Interviewer: The target is a bacterial Spx/MgsR family RNA polymerase-binding regulatory protein, with this sequence: MAIKIYQYSKCDTCRKAIKFLDSQGIDYEQIPIVESPPSQAELKQMLGYIKGQGGSLKNLFNTSGVQYREMGIASLLKEGLDEDEAIKLLSKSGKLIKRPFLLAQKDGRVGFNASDWTELLVE

The starting nanobody, numbered sequentially along its chain, is: QLQLVESGGGLVQAGGSMRLSCAASGTFGYYAVGWHRQAPGKQRELVAKIWLIIIEYDDSVKGRFTISRDNTKNTVYLQMNSLKVEDTAVYYCAAGKGWSSPPLYWGQGTQVTVSS

Predicted structure:
Amino acid sequence: MAIKIYQYSKCDTCRKAIKFLDSQGIDYEQIPIVESPPSQAELKQMLGYIKGQGGSLKNLFNTSGVQYREMGIASLLKEGLDEDEAIKLLSKSGKLIKRPFLLAQKDGRVGFNASDWTELLVE
Amino acid sequence: QLQLVESGGGLVQAGGSMRLSCAASGTFGYYAVGWHRQAPGKQRELVAKIWLIIIEYDDSVKGRFTISRDNTKNTVYLQMNSLKVEDTAVYYCAAGKGWSSPPLYWGQGTQVTVSS
């Protein structure tokens, strides 16, 4: 079934991810993350995947981004930012969301790692 | 302890405009800040709320009211345009820790009276 990748065309990591998908002959749908951010449901789904991989709510955020810094998200997370509030916030600005944001049938990934994506998509 | 003081209320004719201010005794930080109103005999109702980049309005004021925030002045504003008699109420500023959190701090209110 279709794999969805939310990405930003001017992001070098996103370009690497797209090249990887193409090199493996994988069918996917590209979605511009700023104009069409993942839904709250998709963000909740990804958070579940991230937690299963040993990650946390922080992993959903573009921590190198201007909005992350200016909104003080690091401080909010340290104080125990509520997951539903975080998801509401992320759904309102694709600039806050870690990219590339890849959803497969039963799993997903944020950020590109060739080894991780090989295990997910090729094996 | 955050103290909130509303100002800018008064008497205005229907169709007119008014701007309310909510000044804080300290930094709002990352608090969610809302304007609530209470008309005589009515329950207090949320009118507008701002938290980070999230802004929401009650349907009855959407398109007429604008909430904004100036962190350098520790002040939140409510710009009210196209005022109606039904907007007559005491307006309260309130602050809470997050979007879904109940308010922790309330101002004493400022009266807005819209005459026909």

Designer: Every structure and every effect on binding here is a computer prediction, not a measurement.

Interviewer: The first design makes the substitutions Y30N/W51Q in the binder. How does it fare?

Designer: It ranks far worse than the start, which remains the baseline. Y30, in CDR1, lies against target M71, G72 and L76, while W51, in CDR2, rests on target L81 and E85. With smaller polar amides replacing both rings, the binder can no longer be placed reliably. Lost hydrophobic packing is a likely cause, but the two effects cannot be separated.

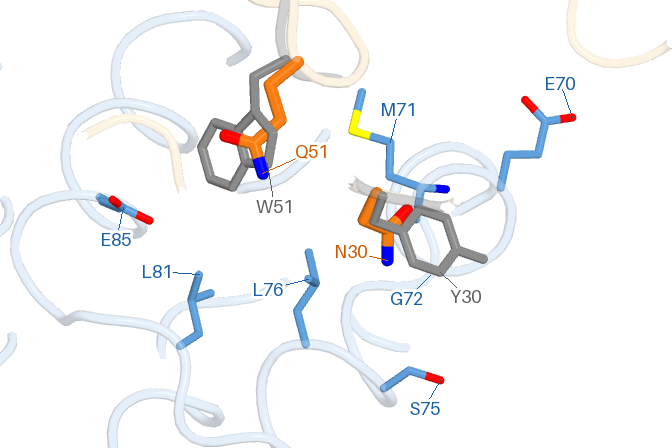
Y30N/W51Q is laid onto the earlier design's pose, with old side chains in gray, new ones in orange and target residues, including M71, L76, L81 and E85, in blue. In every panel, a dashed line is a polar contact in that particular model; the text goes by what most predictions agree on, which may be fewer bonds.

Interviewer: What about S100N, in CDR3?

Designer: That is predicted to be helpful and becomes the baseline. Serine makes a backbone hydrogen bond to target E85 and also bonds to it through its side chain. Asparagine keeps the backbone bond and the packing but gives up the side-chain bond. Meanwhile, binder W51 gains contact with target L89, so the benefit may come from how the neighboring hydrophobic surfaces settle together.

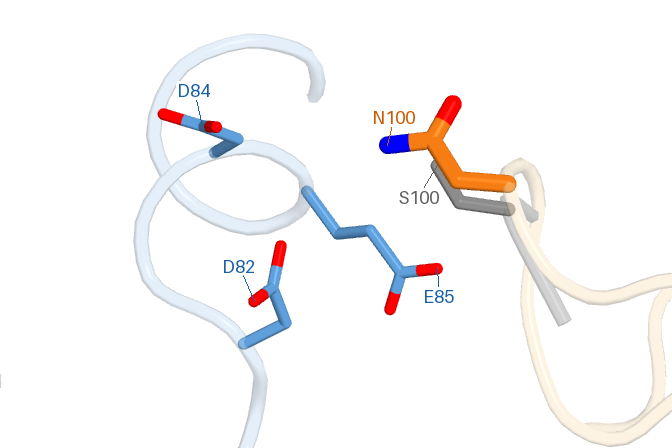
S100N is shown with target D82, D84 and E85.

Interviewer: How does L52M/N100H compare with that?

Designer: It is far inferior by the score and is dropped. In the baseline, L52 of CDR2 meets target L89, leucine against leucine, and N100 holds target E85. The variant has no dependable modelled arrangement, so I cannot say whether the flexible methionine, the histidine ring or both are responsible.

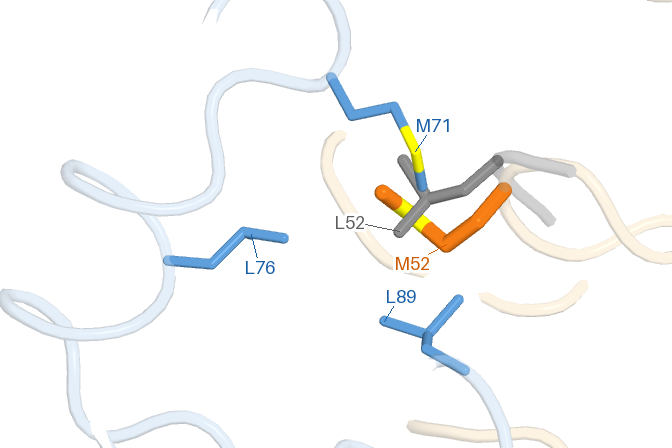
L52M is shown with target M71, L76 and L89.

Interviewer: And Y30H/I54V?

Designer: This pair ranks better and joins N100 in the baseline. Histidine keeps the tyrosine's contact with target L76 and adds a hydrogen bond to the backbone of target M71. In CDR2, valine touches target K88, L89 and K92, just as isoleucine does in the preceding baseline. The new bond is a plausible explanation, though neither substitution is tested alone.

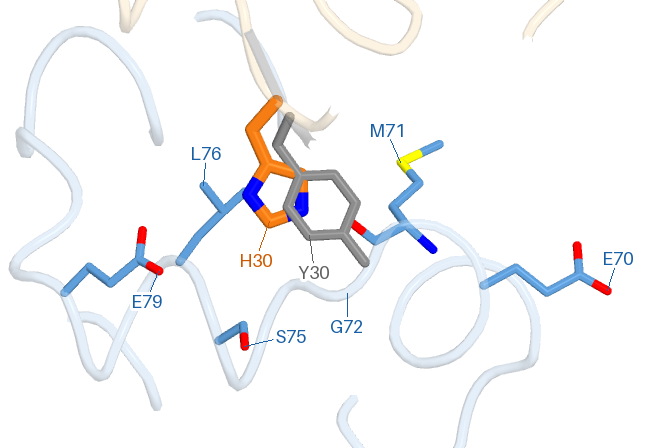
Y30H is shown among target residues including M71, G72, S75 and L76.

Interviewer: What happens next door with Y31R?

Designer: It is predicted to be harmless but brings no gain, so Y31 stays. Neither tyrosine nor arginine keeps a lasting contact with the target from this CDR1 position, which probably leaves the added charge without a partner.

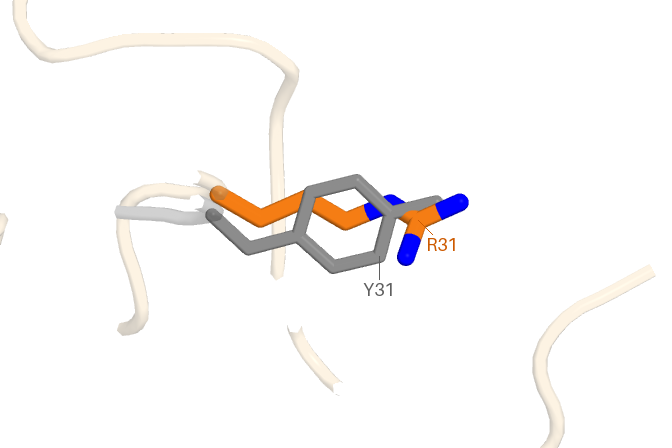
Y31R is shown with no target residue close enough to draw.

Interviewer: What does L104A do in CDR3?

Designer: The design ranks about the same, and the baseline is unchanged. Neither leucine nor alanine engages the target consistently, so trimming this side chain seems to take nothing from the interface.

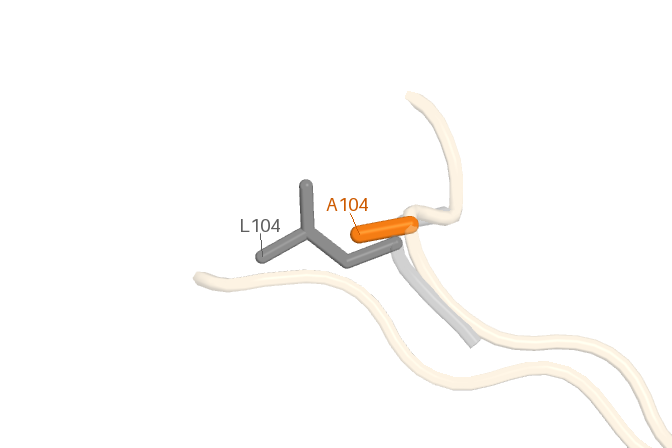
L104A is shown with no target residue within drawing range.

Interviewer: How about W51L?

Designer: That is predicted to be severely damaging, so W51 stays. The tryptophan spans target L81, E85 and L89, and with leucine the binder's placement becomes uncertain. Since this is a single substitution, the loss belongs to position 51. Hydrophobic character alone appears insufficient, perhaps because it takes a broad ring system to cover that patch.

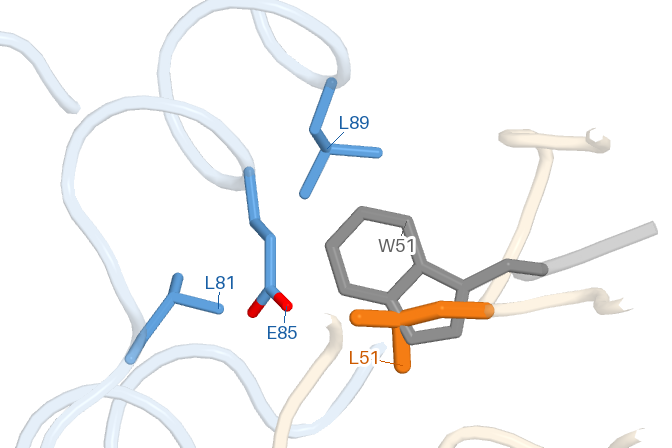
W51L is shown with target L81, E85 and L89.

Interviewer: What comes of G98S/L104A, both in CDR3?

Designer: The pair is predicted to be tolerated, with no advantage, and is not kept. G98 only grazes target E85, whereas serine forms a hydrogen bond to it. Position 104 still has no stable contact. An added hydrogen bond need not pay, possibly because both partners must give up bonds to water to make it.

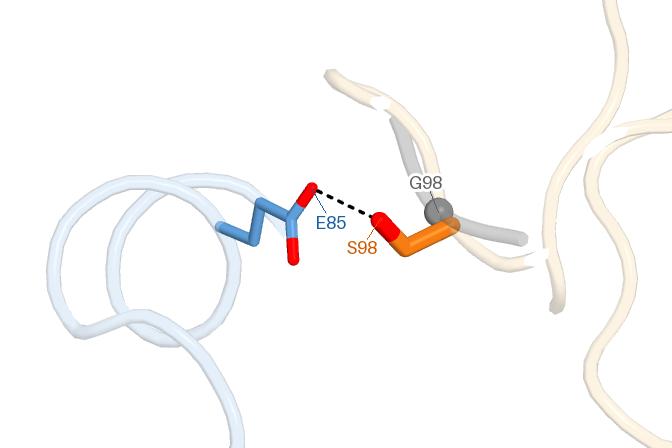
G98S is shown with target E85.

Interviewer: And G29L, in CDR1?

Designer: It is superior by the score and enters the baseline. Glycine has no persistent target contact, while leucine brushes target E70 and M71. Binder L52 also gains packing against target M71. The leucine's own contact is so light that the benefit may be partly indirect, through a better fit around that methionine.

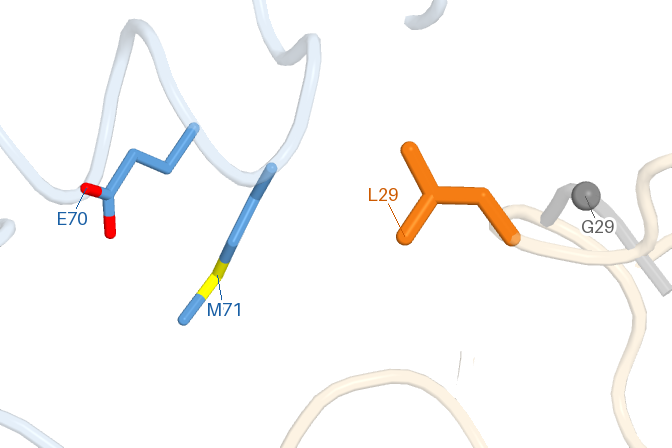
G29L is shown with target E70 and M71.

Interviewer: Where does L29Y/W51F land?

Designer: It ranks far worse, and neither substitution is retained. The baseline has L29 skimming target E70 and M71 and W51 covering target L81, E85 and L89, but the variant yields no trustworthy complex to compare. Phenylalanine may be too small to stand in for tryptophan, consistent with W51L, although the tyrosine could also contribute.

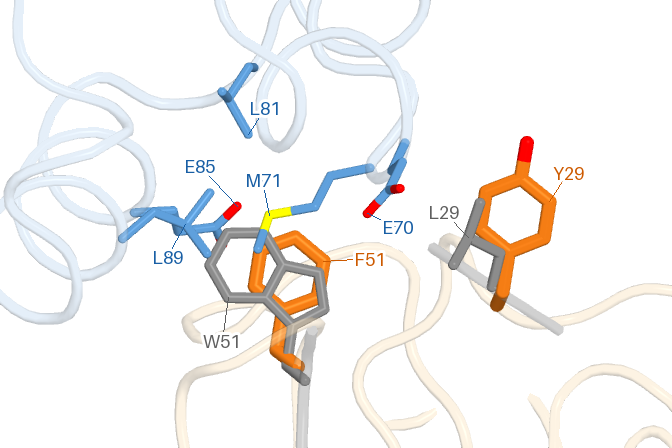
L29Y/W51F is shown with target E70, M71, L81, E85 and L89.

Interviewer: What is the prediction for W99N, in CDR3?

Designer: It is predicted to be harmful, so W99 remains. Asparagine preserves the backbone hydrogen bond and packing with target E85 but loses the tryptophan's contact with target K88. Binder V54 also loses touch with target K92. A large ring can lie along the hydrocarbon part of a lysine, and that may help seat the binder on this helix.

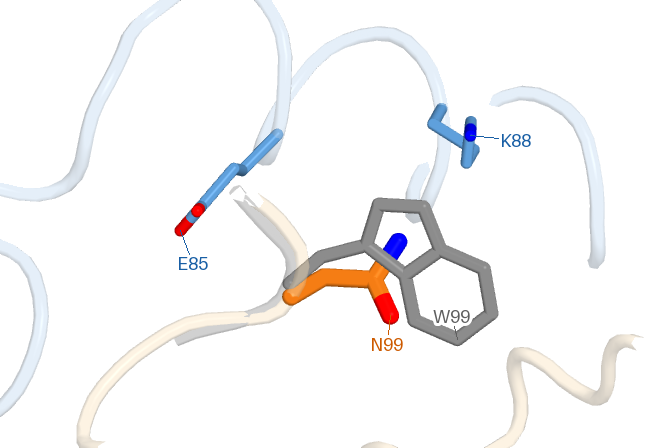
W99N is shown with target E85 and K88.

Interviewer: How does H30V do?

Designer: Valine is far inferior by the score, and histidine stays. Contact with target L76 survives, but the hydrogen bond to the target's M71 backbone and the packing against its G72 are gone. A short nonpolar side chain cannot supply that bond, which probably accounts for much of the loss.

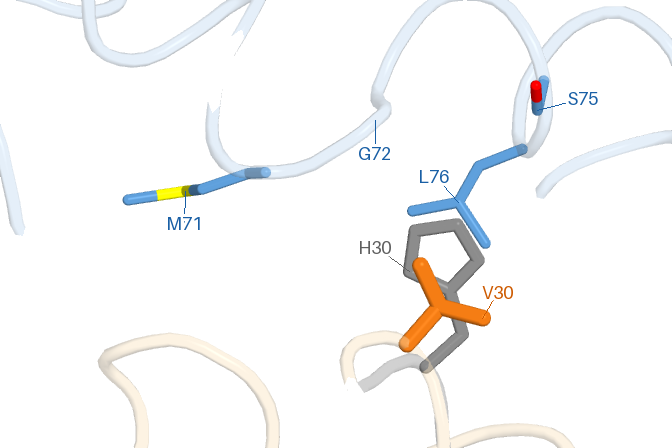
H30V is shown with target M71, G72, S75 and L76.

Interviewer: What about L29Y/N100R?

Designer: Together they are predicted to be strongly damaging, and the baseline holds. Tyrosine rests against target M71, which leucine only brushes. Arginine keeps the asparagine's contacts with target E85 and adds salt bridges to target D82 and D84. Against those apparent gains, binder L52 loses its packing with target M71. The contacts do not readily explain so large a drop, and neither substitution can be singled out.

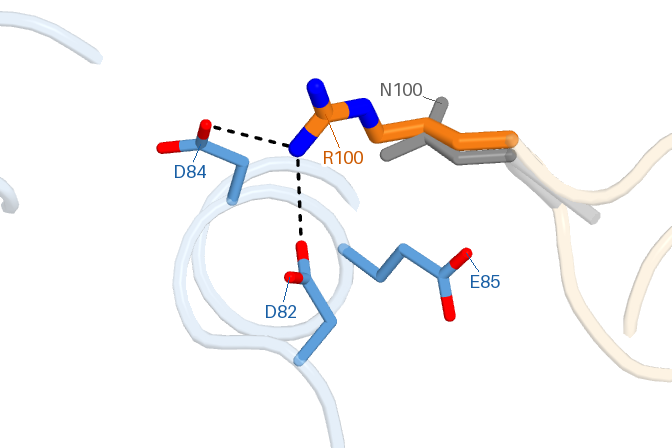
N100R is shown with target D82, D84 and E85.

Interviewer: And G98V?

Designer: It ranks far worse, so glycine is kept. Valine presses against target E85, which glycine hardly reaches. Binder N100 gains a hydrogen bond to that glutamate, but binder W99 loses its backbone bond to it. Since serine is tolerated at 98, I suspect that the bulkier, branched valine disturbs how CDR3 fits around the glutamate.

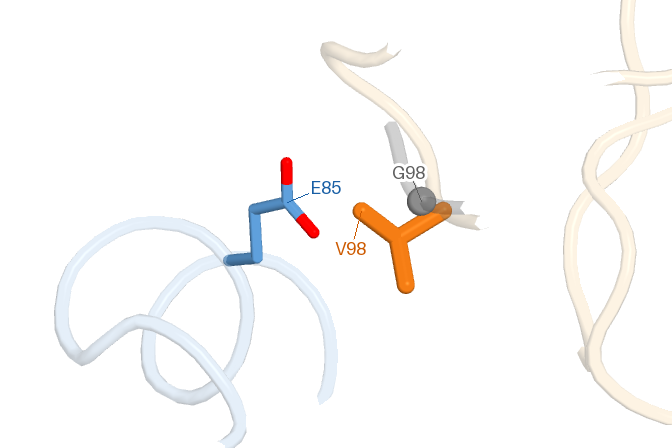
G98V is shown with target E85.

Interviewer: How does L29I/L104D compare?

Designer: It is level with the baseline by the score and is not adopted. Isoleucine retains a faint contact with target E70, though not the leucine's with target M71. Aspartate at 104, like leucine, has no regular partner on the target. Position 29 therefore seems to accept another aliphatic side chain of the same size.

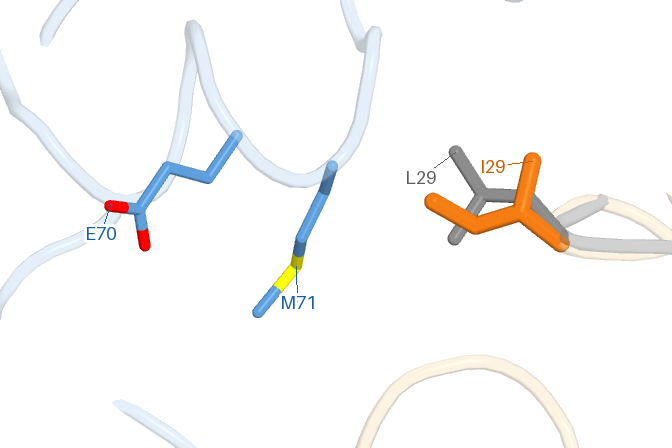
L29I is shown with target E70 and M71.

Interviewer: What does H30W give?

Designer: The design ranks worse, and H30 stays. Tryptophan keeps the hydrogen bond to the target's M71 backbone and the contacts with its G72 and L76, and it also reaches target S75. Retaining the bond may be why it costs less than valine, while the larger ring may fit less comfortably than histidine despite touching more.

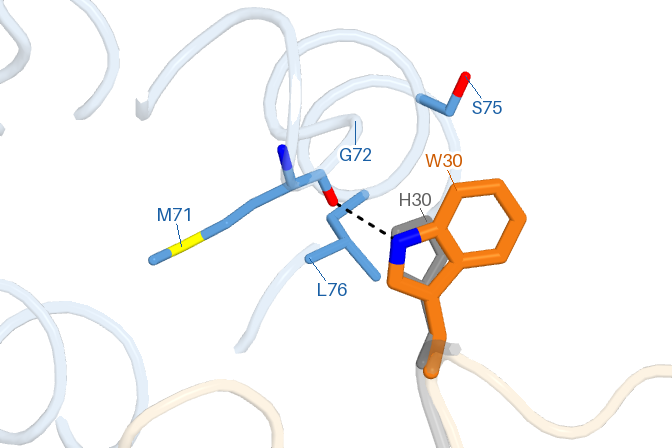
H30W is shown with target M71, G72, S75 and L76.

Interviewer: And the combination Y31L/L104A?

Designer: That is predicted to be harmless, without improving on the baseline, so it is left out. Neither position holds on to the target before or after the change, in keeping with the earlier neutral results at both.

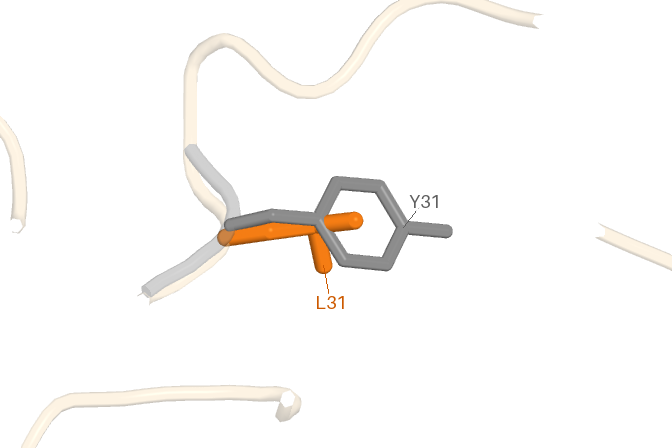
Y31L is shown with no target residue near enough to include.

Interviewer: What happens with V33I, in CDR1?

Designer: It ranks about the same, and valine remains. Neither side chain makes sustained contact with the target, and the binder apparently accommodates the extra carbon.

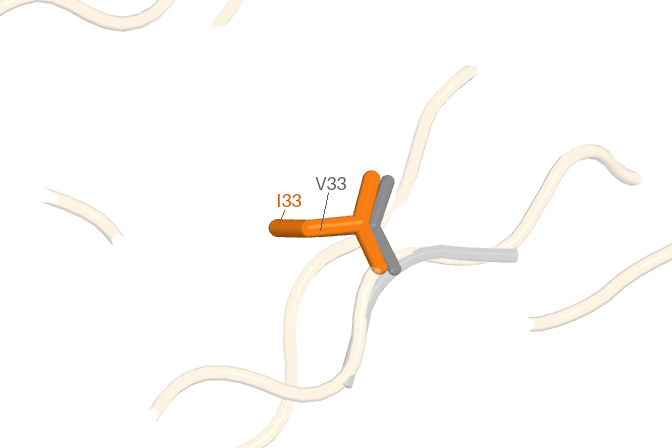
V33I is shown with no target residue close enough to appear.

Interviewer: How does H30M fare?

Designer: It is predicted to be very harmful, so histidine is retained. Methionine still lies against target G72 and L76 but lacks the hydrogen bond to the target's M71 backbone. Keeping those packing partners does not rescue it, which strengthens the inference that the bond matters.

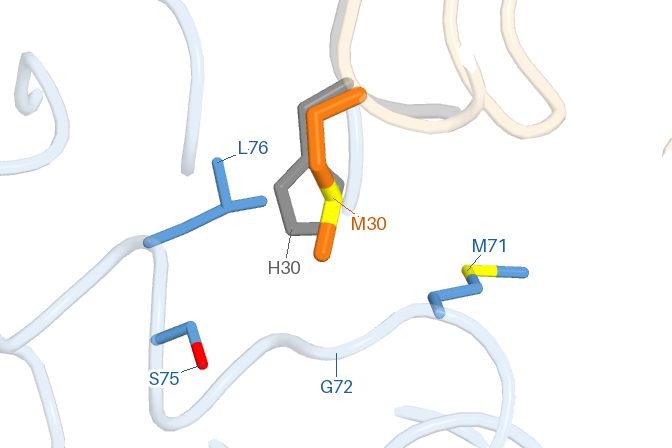
H30M is shown with target M71, G72, S75 and L76.

Interviewer: Which design is best overall?

Designer: The one carrying G29L/Y30H/I54V/S100N. It ranks far better than the start, and its interface is predicted with moderate confidence. Its sequence is: QLQLVESGGGLVQAGGSMRLSCAASGTFLHYAVGWHRQAPGKQRELVAKIWLIVIEYDDSVKGRFTISRDNTKNTVYLQMNSLKVEDTAVYYCAAGKGWNSPPLYWGQGTQVTVSS

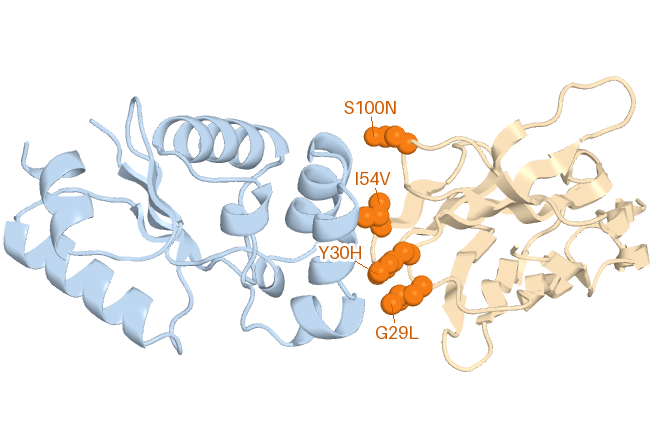
The whole final complex is shown with the target in pale blue, the binder in pale orange and the side chains that differ from the start as orange spheres.

Interviewer: What does this target want from a binder?

Designer: The predictions favor hydrophobic coverage of target M71, L76, L81 and L89, with hydrogen bonds to its M71 backbone and E85. In CDR1, that means a compact ring able to donate a hydrogen bond at 30, where histidine does best, beside an aliphatic residue such as leucine at 29.

In CDR2, they favor keeping W51, since every design replacing it ranks far worse. Binder L52, I53 and V54 cluster around target L89, and binder E56 forms a salt bridge with target K88, although positions 53 and 56 are never varied. In CDR3, they favor a small residue at 98, tryptophan at 99 and asparagine at 100, with the backbone bonds to target E85 intact.

They argue against valine at binder position 98, a small polar replacement for W99, and side chains at 30 that are oversized or cannot make the hydrogen bond. Tyrosine at 29 is suspect but never isolated, and the substitutions at 31, 33 and 104 offer no apparent gain. Extra contacts, even salt bridges, do not by themselves mean better predicted binding, so each needs weighing against what shifts elsewhere in the interface.